User: How can a nanobody grip a mostly helical surface where greasy side chains lie among charged ones? Covering the first tends to bury the second, and buried charges need partners. The target is an addiction module antidote protein of the HigA family, from Desulfobulbales.

Target sequence: MGAMHNPPHPGEIIKEDVLEAEGISVTEASRQLGVSRVTLSRLLNGKSGISVDMALRLSQWLGTTPELWLRMQDSCDLWQAGKTKRPKVKPLQSRETTSSPS

Starting nanobody: EVQLVESGGGLVQAGGSLRLFCAASGFTNDKGLMAWLRQAPGKRREWVALITSRGYANYADSVKDRFTISRDNAKNTVSLQMNSLKPEDTAIYFCARIRASPGDLWGQGTQVTVSS

Backbone model:
Amino acid sequence: MGAMHNPPHPGEIIKEDVLEAEGISVTEASRQLGVSRVTLSRLLNGKSGISVDMALRLSQWLGTTPELWLRMQDSCDLWQAGKTKRPKVKPLQSRETTSSPS
Amino acid sequence: EVQLVESGGGLVQAGGSLRLFCAASGFTNDKGLMAWLRQAPGKRREWVALITSRGYANYADSVKDRFTISRDNAKNTVSLQMNSLKPEDTAIYFCARIRASPGDLWGQGTQVTVSS
């Protein structure tokens, strides 16, 4: 319902809108974030998602909240997972708990 | 010199709409994360919406489906359409360019007051 259509991986956003936009190399960004270059490169290339630790680091680095990055990750995951069919699941007590907590 | 100037704030009744504008100057047309944040009296600043240079937007749960962020890179502007406003939306709204160093660039803010 609230999922973004074809949302980019958060690593793509960081690569394009932070690193490329500011002319920061992967090596320099990893040094500033305090992570290994390999860890950051995997994120930027979409080979890993944003962990809670990385979201906390990014929020300090960029002045955002960590929830922003985690929500982007979730949006990307939900969009990609939505391409795959799933067995039908019945609601738990279909009336008593209109229970979409999100 | 790089500047962000917000406008479009004001007093509006609950259920009404406002459109905020953010004009950027002093930097060339380039990529970057742009955001709207807000701060109500006595509360921490909270993010409201973010938009990438390619136009992908993300929203706080409290404003999802009511607010729409958009950007016009040719005009160096970002806007926030706010519909179905609630008294809880009362705050100073800030436009921001999210940057790694030397940190974020912020405007001075524009007041939005929603009366019930």

Reply: Each change has to be judged on both shape and charge. The structures and binding effects here are a model's informed guesses, not measurements. Residues are numbered sequentially along each chain, without an antibody scheme, and each step is compared with the baseline, the best design so far.

User: The first step puts glycine in place of binder Leu33, in CDR1, and methionine in place of Tyr56, in CDR2. The leucine rests on target Asp17 and Trp69, the tyrosine on Met4, Pro7 and Pro8.

Reply: The pair is predicted to weaken binding greatly, and no reliable complex emerges. Losing both a leucine side chain and an aromatic ring probably removes too much packing, though their shares cannot be separated.

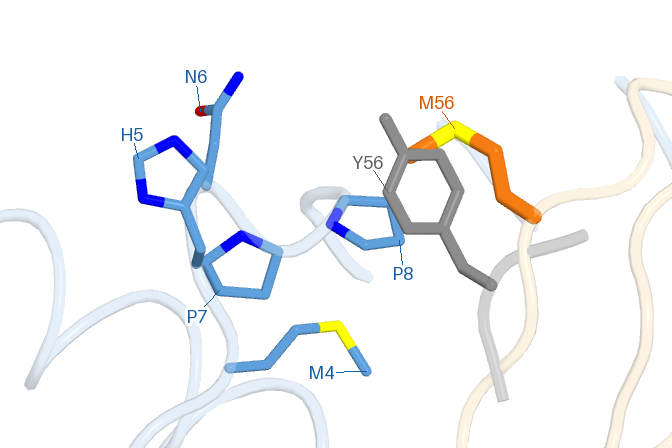
Methionine in place of binder Tyr56 near target Met4, Pro7 and Pro8, with the old side chain gray, the new one orange and target residues blue. Throughout, dashed lines are the polar contacts of just the one model drawn; only those that persist from model to model count as bonds in the text.

User: What about only serine in place of Tyr56, on that same methionine and proline patch?

Reply: This design is predicted to bind more weakly. Ser56 just grazes target Pro8, although binder Ser101 gains hydrogen bonds to target Glu22. Serine seems too small to cover the patch as a ring does.

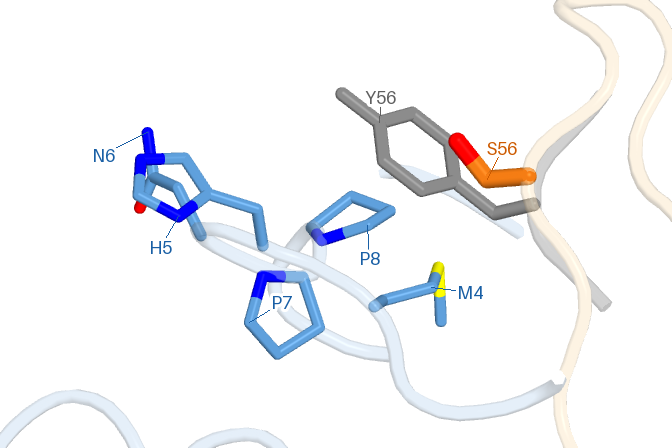
Serine in place of binder Tyr56, with target Met4, Pro7 and Pro8.

User: Next come arginine in place of binder Lys31 and lysine in place of Leu33. Lys31 forms a salt bridge with target Glu20 and lies against Ala21; Leu33 touches Asp17 and Trp69.

Reply: The result is far inferior by the score, with no trustworthy placement of the nanobody. Lysine at 33 is the likelier cause, since it brings charge into a packed spot while position 31 merely stays positive, but this pair cannot prove that.

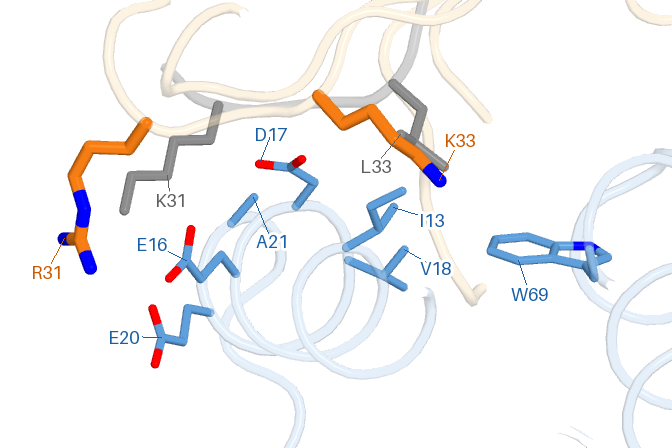
Lysine at binder position 33 and arginine at 31, with target Asp17, Glu20, Ala21 and Trp69.

User: And leucine in place of Lys31, the partner of target Glu20, with glycine in place of CDR3's Ser101, which brushes target Glu22?

Reply: Together they are predicted to diminish binding. Leu31 finds no lasting contact, and Gly101 only skims target Gln32 and Trp61. Binder Arg97 gains a salt bridge with target Glu22, but Ala100 loses its hydrogen bond there and Leu33 leaves target Asp17. The lost polar contacts may explain the decline.

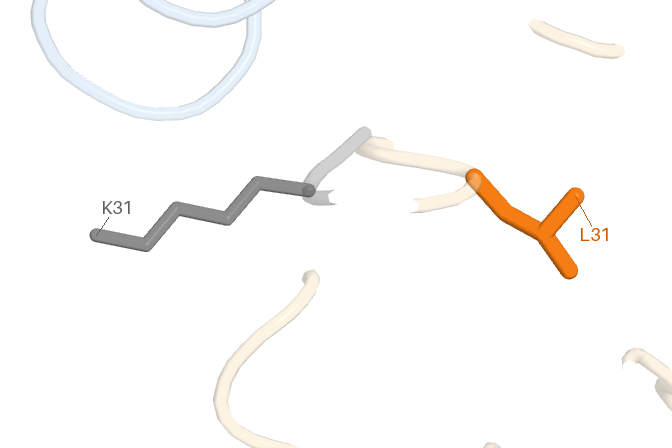
Leucine in place of binder Lys31, with the old binder overlaid on the new pose and no target residue near enough to draw.

User: Suppose aspartate goes in place of binder Leu33, beside target Asp17 and Trp69, and leucine in place of Ile98, which sits against target Leu62.

Reply: Binding is predicted to weaken sharply, and the model settles on no dependable pose. A carboxylate beside target Asp17 would plausibly be repelled, though the change at 98 may contribute.

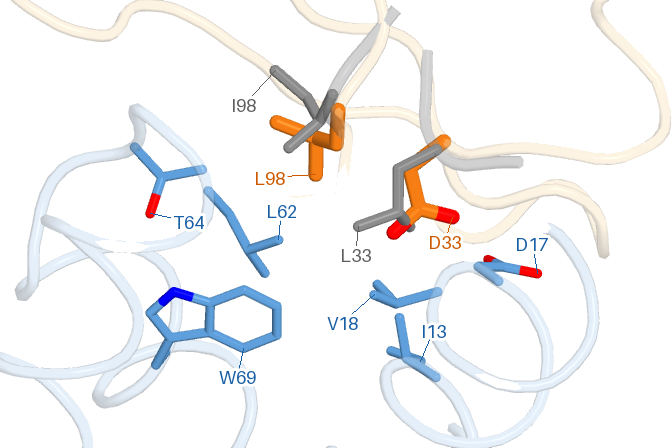
Aspartate at binder position 33 and leucine at 98, with target Asp17, Leu62 and Trp69.

User: What does arginine in place of Leu33 do alone, starting from those same Asp17 and Trp69 contacts?

Reply: The nanobody is predicted to bind much more weakly. The pose shifts: Arg33 touches target Asp17 and Leu62, hydrogen-bonds to the Leu62 backbone and pairs with Glu22. Meanwhile binder Ile98 comes off target Leu62, and Ala100 off target Trp61. The new polar contacts apparently cannot repay the disrupted packing, which suggests position 33 suits a compact hydrophobic residue.

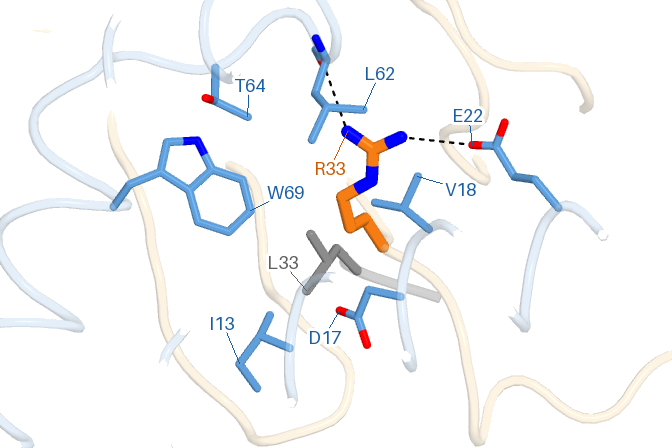
Arginine in place of binder Leu33, with target Asp17, Glu22, Leu62 and Trp69.

User: Now take aspartate in place of binder Gly32, which lightly touches target Asp17 and Ala21.

Reply: That is inferior by the score. Asp32 only grazes target Asp17, and binder Leu33 loses target Trp69, despite a new backbone hydrogen bond between binder Ser101 and target Trp61. Added bulk and negative charge beside an acidic helix may unsettle the loop. The starting design remains the baseline.

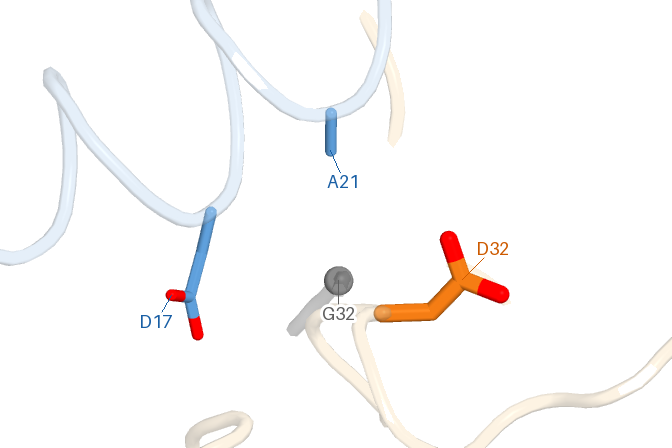
Aspartate in place of binder Gly32, with target Asp17 and Ala21.

User: How about threonine in place of binder Asp30 and asparagine in place of Asp104? Asp30 has no stable target contact, and Asp104, in CDR3, skims target Leu62 and Gly63.

Reply: These are predicted to boost binding, and both enter the baseline. Thr30 still has no regular partner, but Asn104 hydrogen-bonds to the backbone of target Leu62, and binder Ser101 gains a hydrogen bond to target Glu22. An amide can donate a hydrogen bond where a carboxylate cannot, and shedding negative charge may suit this acidic site. Neither change can claim the gain alone.

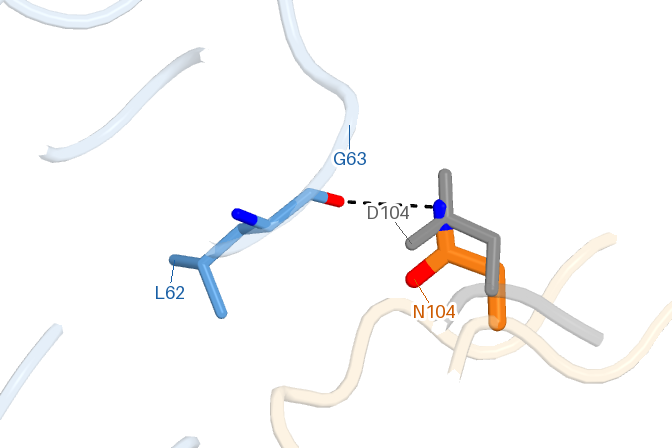
Asparagine in place of binder Asp104, with target Leu62 and Gly63.

User: Then comes aspartate in place of binder Asn58, a CDR2 residue in faint contact with target Met4 and Met72.

Reply: This design is predicted to bind far more tightly and becomes the baseline. Asp58 lies against target Leu68 and forms a salt bridge with Arg71, which binder Asp61 gives up. Binder Tyr56 now packs against target Met72 and hydrogen-bonds to its backbone, and Arg54 reaches target Ile13. Binder Trp47 and Leu50 lose target Leu68 and Met72, respectively. An acid probably helps here because it meets a positive partner and seats CDR2 better.

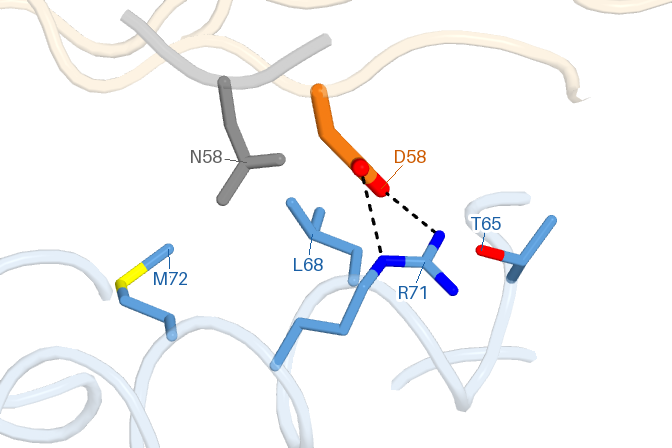
Aspartate in place of binder Asn58, with target Leu68, Arg71 and Met72.

User: What of lysine in place of binder Arg99, which leans on target Glu22?

Reply: Predicted binding is essentially unchanged, so the baseline stays. Lys99 leans on the same glutamate, and either long, positive side chain seems to serve.

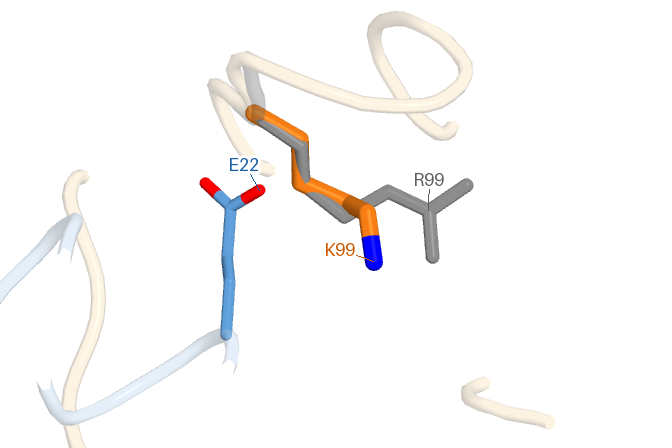
Lysine in place of binder Arg99, with target Glu22.

User: This step puts tyrosine in place of binder Leu50, which touches target Leu68, and lysine in place of Arg97, which grazes target Ala21.

Reply: The design is about level by the score and is not kept. Tyr50 covers target Thr64 and Leu68 and hydrogen-bonds to the Thr65 backbone, while Lys97 has no persistent contact. Binder Leu33 trades target Asp17 for Leu68, and Arg99 leaves target Glu22. There seems to be room for a ring, but gains and losses may cancel.

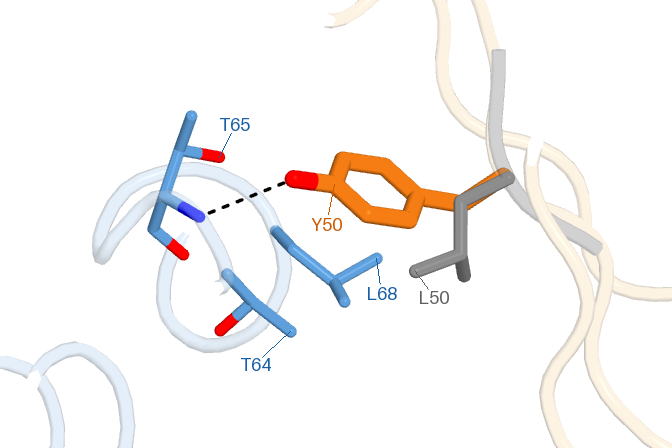
Tyrosine in place of binder Leu50, with target Thr64, Thr65 and Leu68.

User: And histidine in place of binder Tyr56, which now lies on target Pro8 and Met72 and hydrogen-bonds to the Met72 backbone?

Reply: The change is predicted to weaken binding. His56 packs against target Met4, Pro8 and Met72 but lacks the hydrogen bond. Taken with serine, this suggests that both tyrosine's large ring and the reach of its hydroxyl matter.

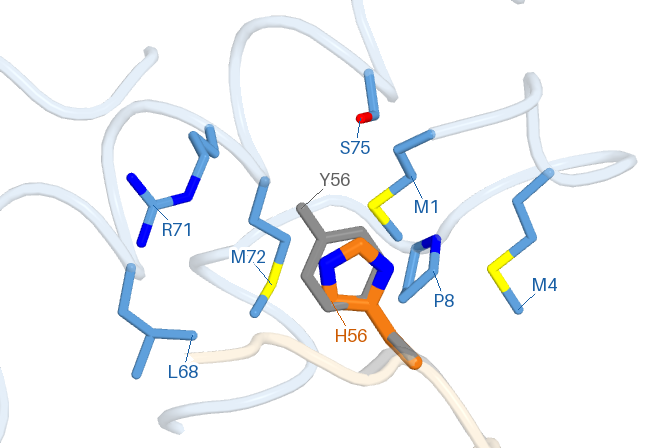
Histidine in place of binder Tyr56, with target Met4, Pro8 and Met72.

User: What happens with just arginine in place of binder Lys31, which in this baseline rests on target Ala21?

Reply: Predicted binding hardly moves, and lysine stays. Arg31 forms a salt bridge with target Glu16, perhaps too exposed to water to add much. Although the baseline differs, this points to Lys33 as the trouble in the earlier pairing.

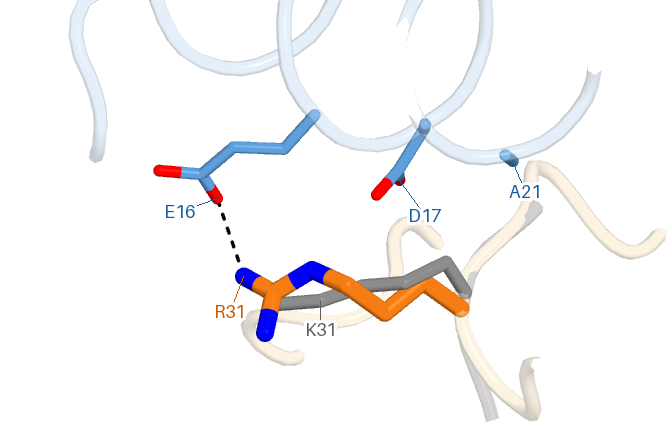
Arginine in place of binder Lys31, with target Glu16, Asp17 and Ala21.

User: And just leucine in place of binder Ile98, against target Leu62?

Reply: The two are comparable by the score, so isoleucine remains. Leu98 makes only glancing contact with target Glu22, Leu62, Gly63 and Thr64, so the exact hydrophobic shape seems unimportant. That makes Asp33 the likelier problem when those changes came together.

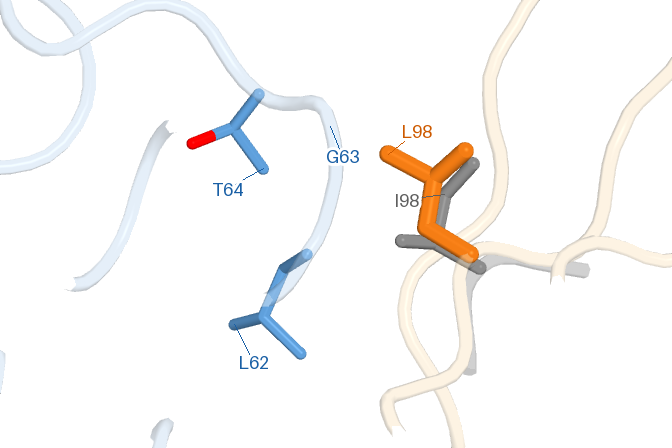
Leucine in place of binder Ile98, with target Leu62, Gly63 and Thr64.

User: Consider arginine in place of binder Lys31 together with asparagine in place of Leu50. The old residues touch target Ala21 and Leu68, respectively.

Reply: The combination is predicted to diminish binding. Arg31 pairs with target Glu16 and Glu20, Asn50 still touches target Leu68, and binder Tyr56 gains a hydrogen bond to target Ser75, but Leu33 loses target Asp17. Since Arg31 alone makes little difference, Asn50 is the probable cause: a small amide is a poor cover for leucine.

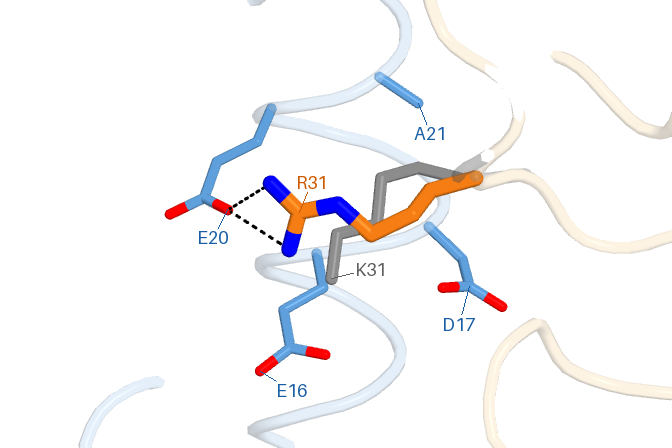
Arginine in place of binder Lys31, with target Glu16, Asp17, Glu20 and Ala21.

User: What about leucine in place of binder Asp58 and asparagine in place of Tyr59? Asp58 touches target Leu68 and pairs with Arg71, which Tyr59 only brushes.

Reply: This design is predicted to bind more weakly. Leu58 lies against target Arg71 without a salt bridge, and Asn59 makes no consistent contact. Binder Trp47, Leu50 and Tyr56 pick up packing, but Leu33 loses target Asp17 and Trp69, and Arg54 loses target Ile13. The missing charge pair is a likely reason, though Asn59 may share responsibility.

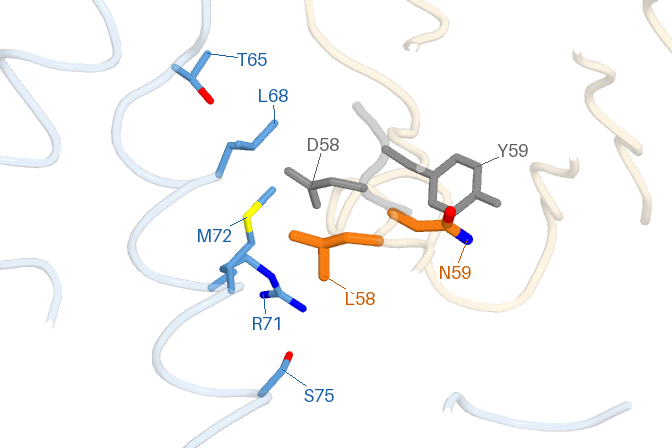
Leucine at binder position 58 and asparagine at 59, with target Leu68, Arg71 and Met72.

User: Which design comes out best overall?

Reply: The one carrying Thr30, Asp58 and Asn104. It is predicted to bind far more tightly than the start, with a confidently modelled interface.

Final nanobody: EVQLVESGGGLVQAGGSLRLFCAASGFTNTKGLMAWLRQAPGKRREWVALITSRGYADYADSVKDRFTISRDNAKNTVSLQMNSLKPEDTAIYFCARIRASPGNLWGQGTQVTVSS

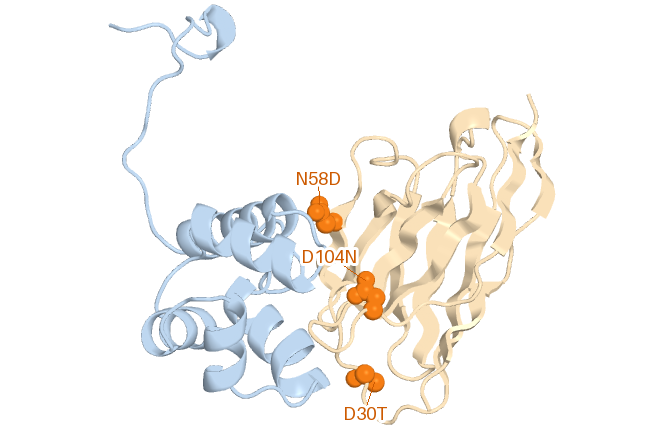
The whole final complex, with the target pale blue, the binder pale orange and side chains that differ from the start as orange spheres.

User: So what does this target want from a binder?

Reply: The predictions favor hydrophobic packing with well-placed charges around it. On the binder, that means leucine at 33 against target Asp17 and Trp69, tyrosine at 56 over Pro8 and Met72, and aspartate at 58 facing Arg71. Position 50 suits leucine or tyrosine against target Leu68, and 98 suits isoleucine or leucine near target Leu62. Either lysine or arginine serves at 31 and 99, and neutral residues at 30 and 104 are favored as a pair.

Binder Thr52 on target Ile13, Ser53 on Asp17, Arg54 on Glu12 and Glu16, and Ala100 on Glu22 and Trp61 also carry the modelled interface, though none is varied here.

The predictions argue against charge or glycine at 33, aspartate at 32, smaller residues at 56 and probably a small polar residue at 50. An extra salt bridge is not worth displacing the packing around it.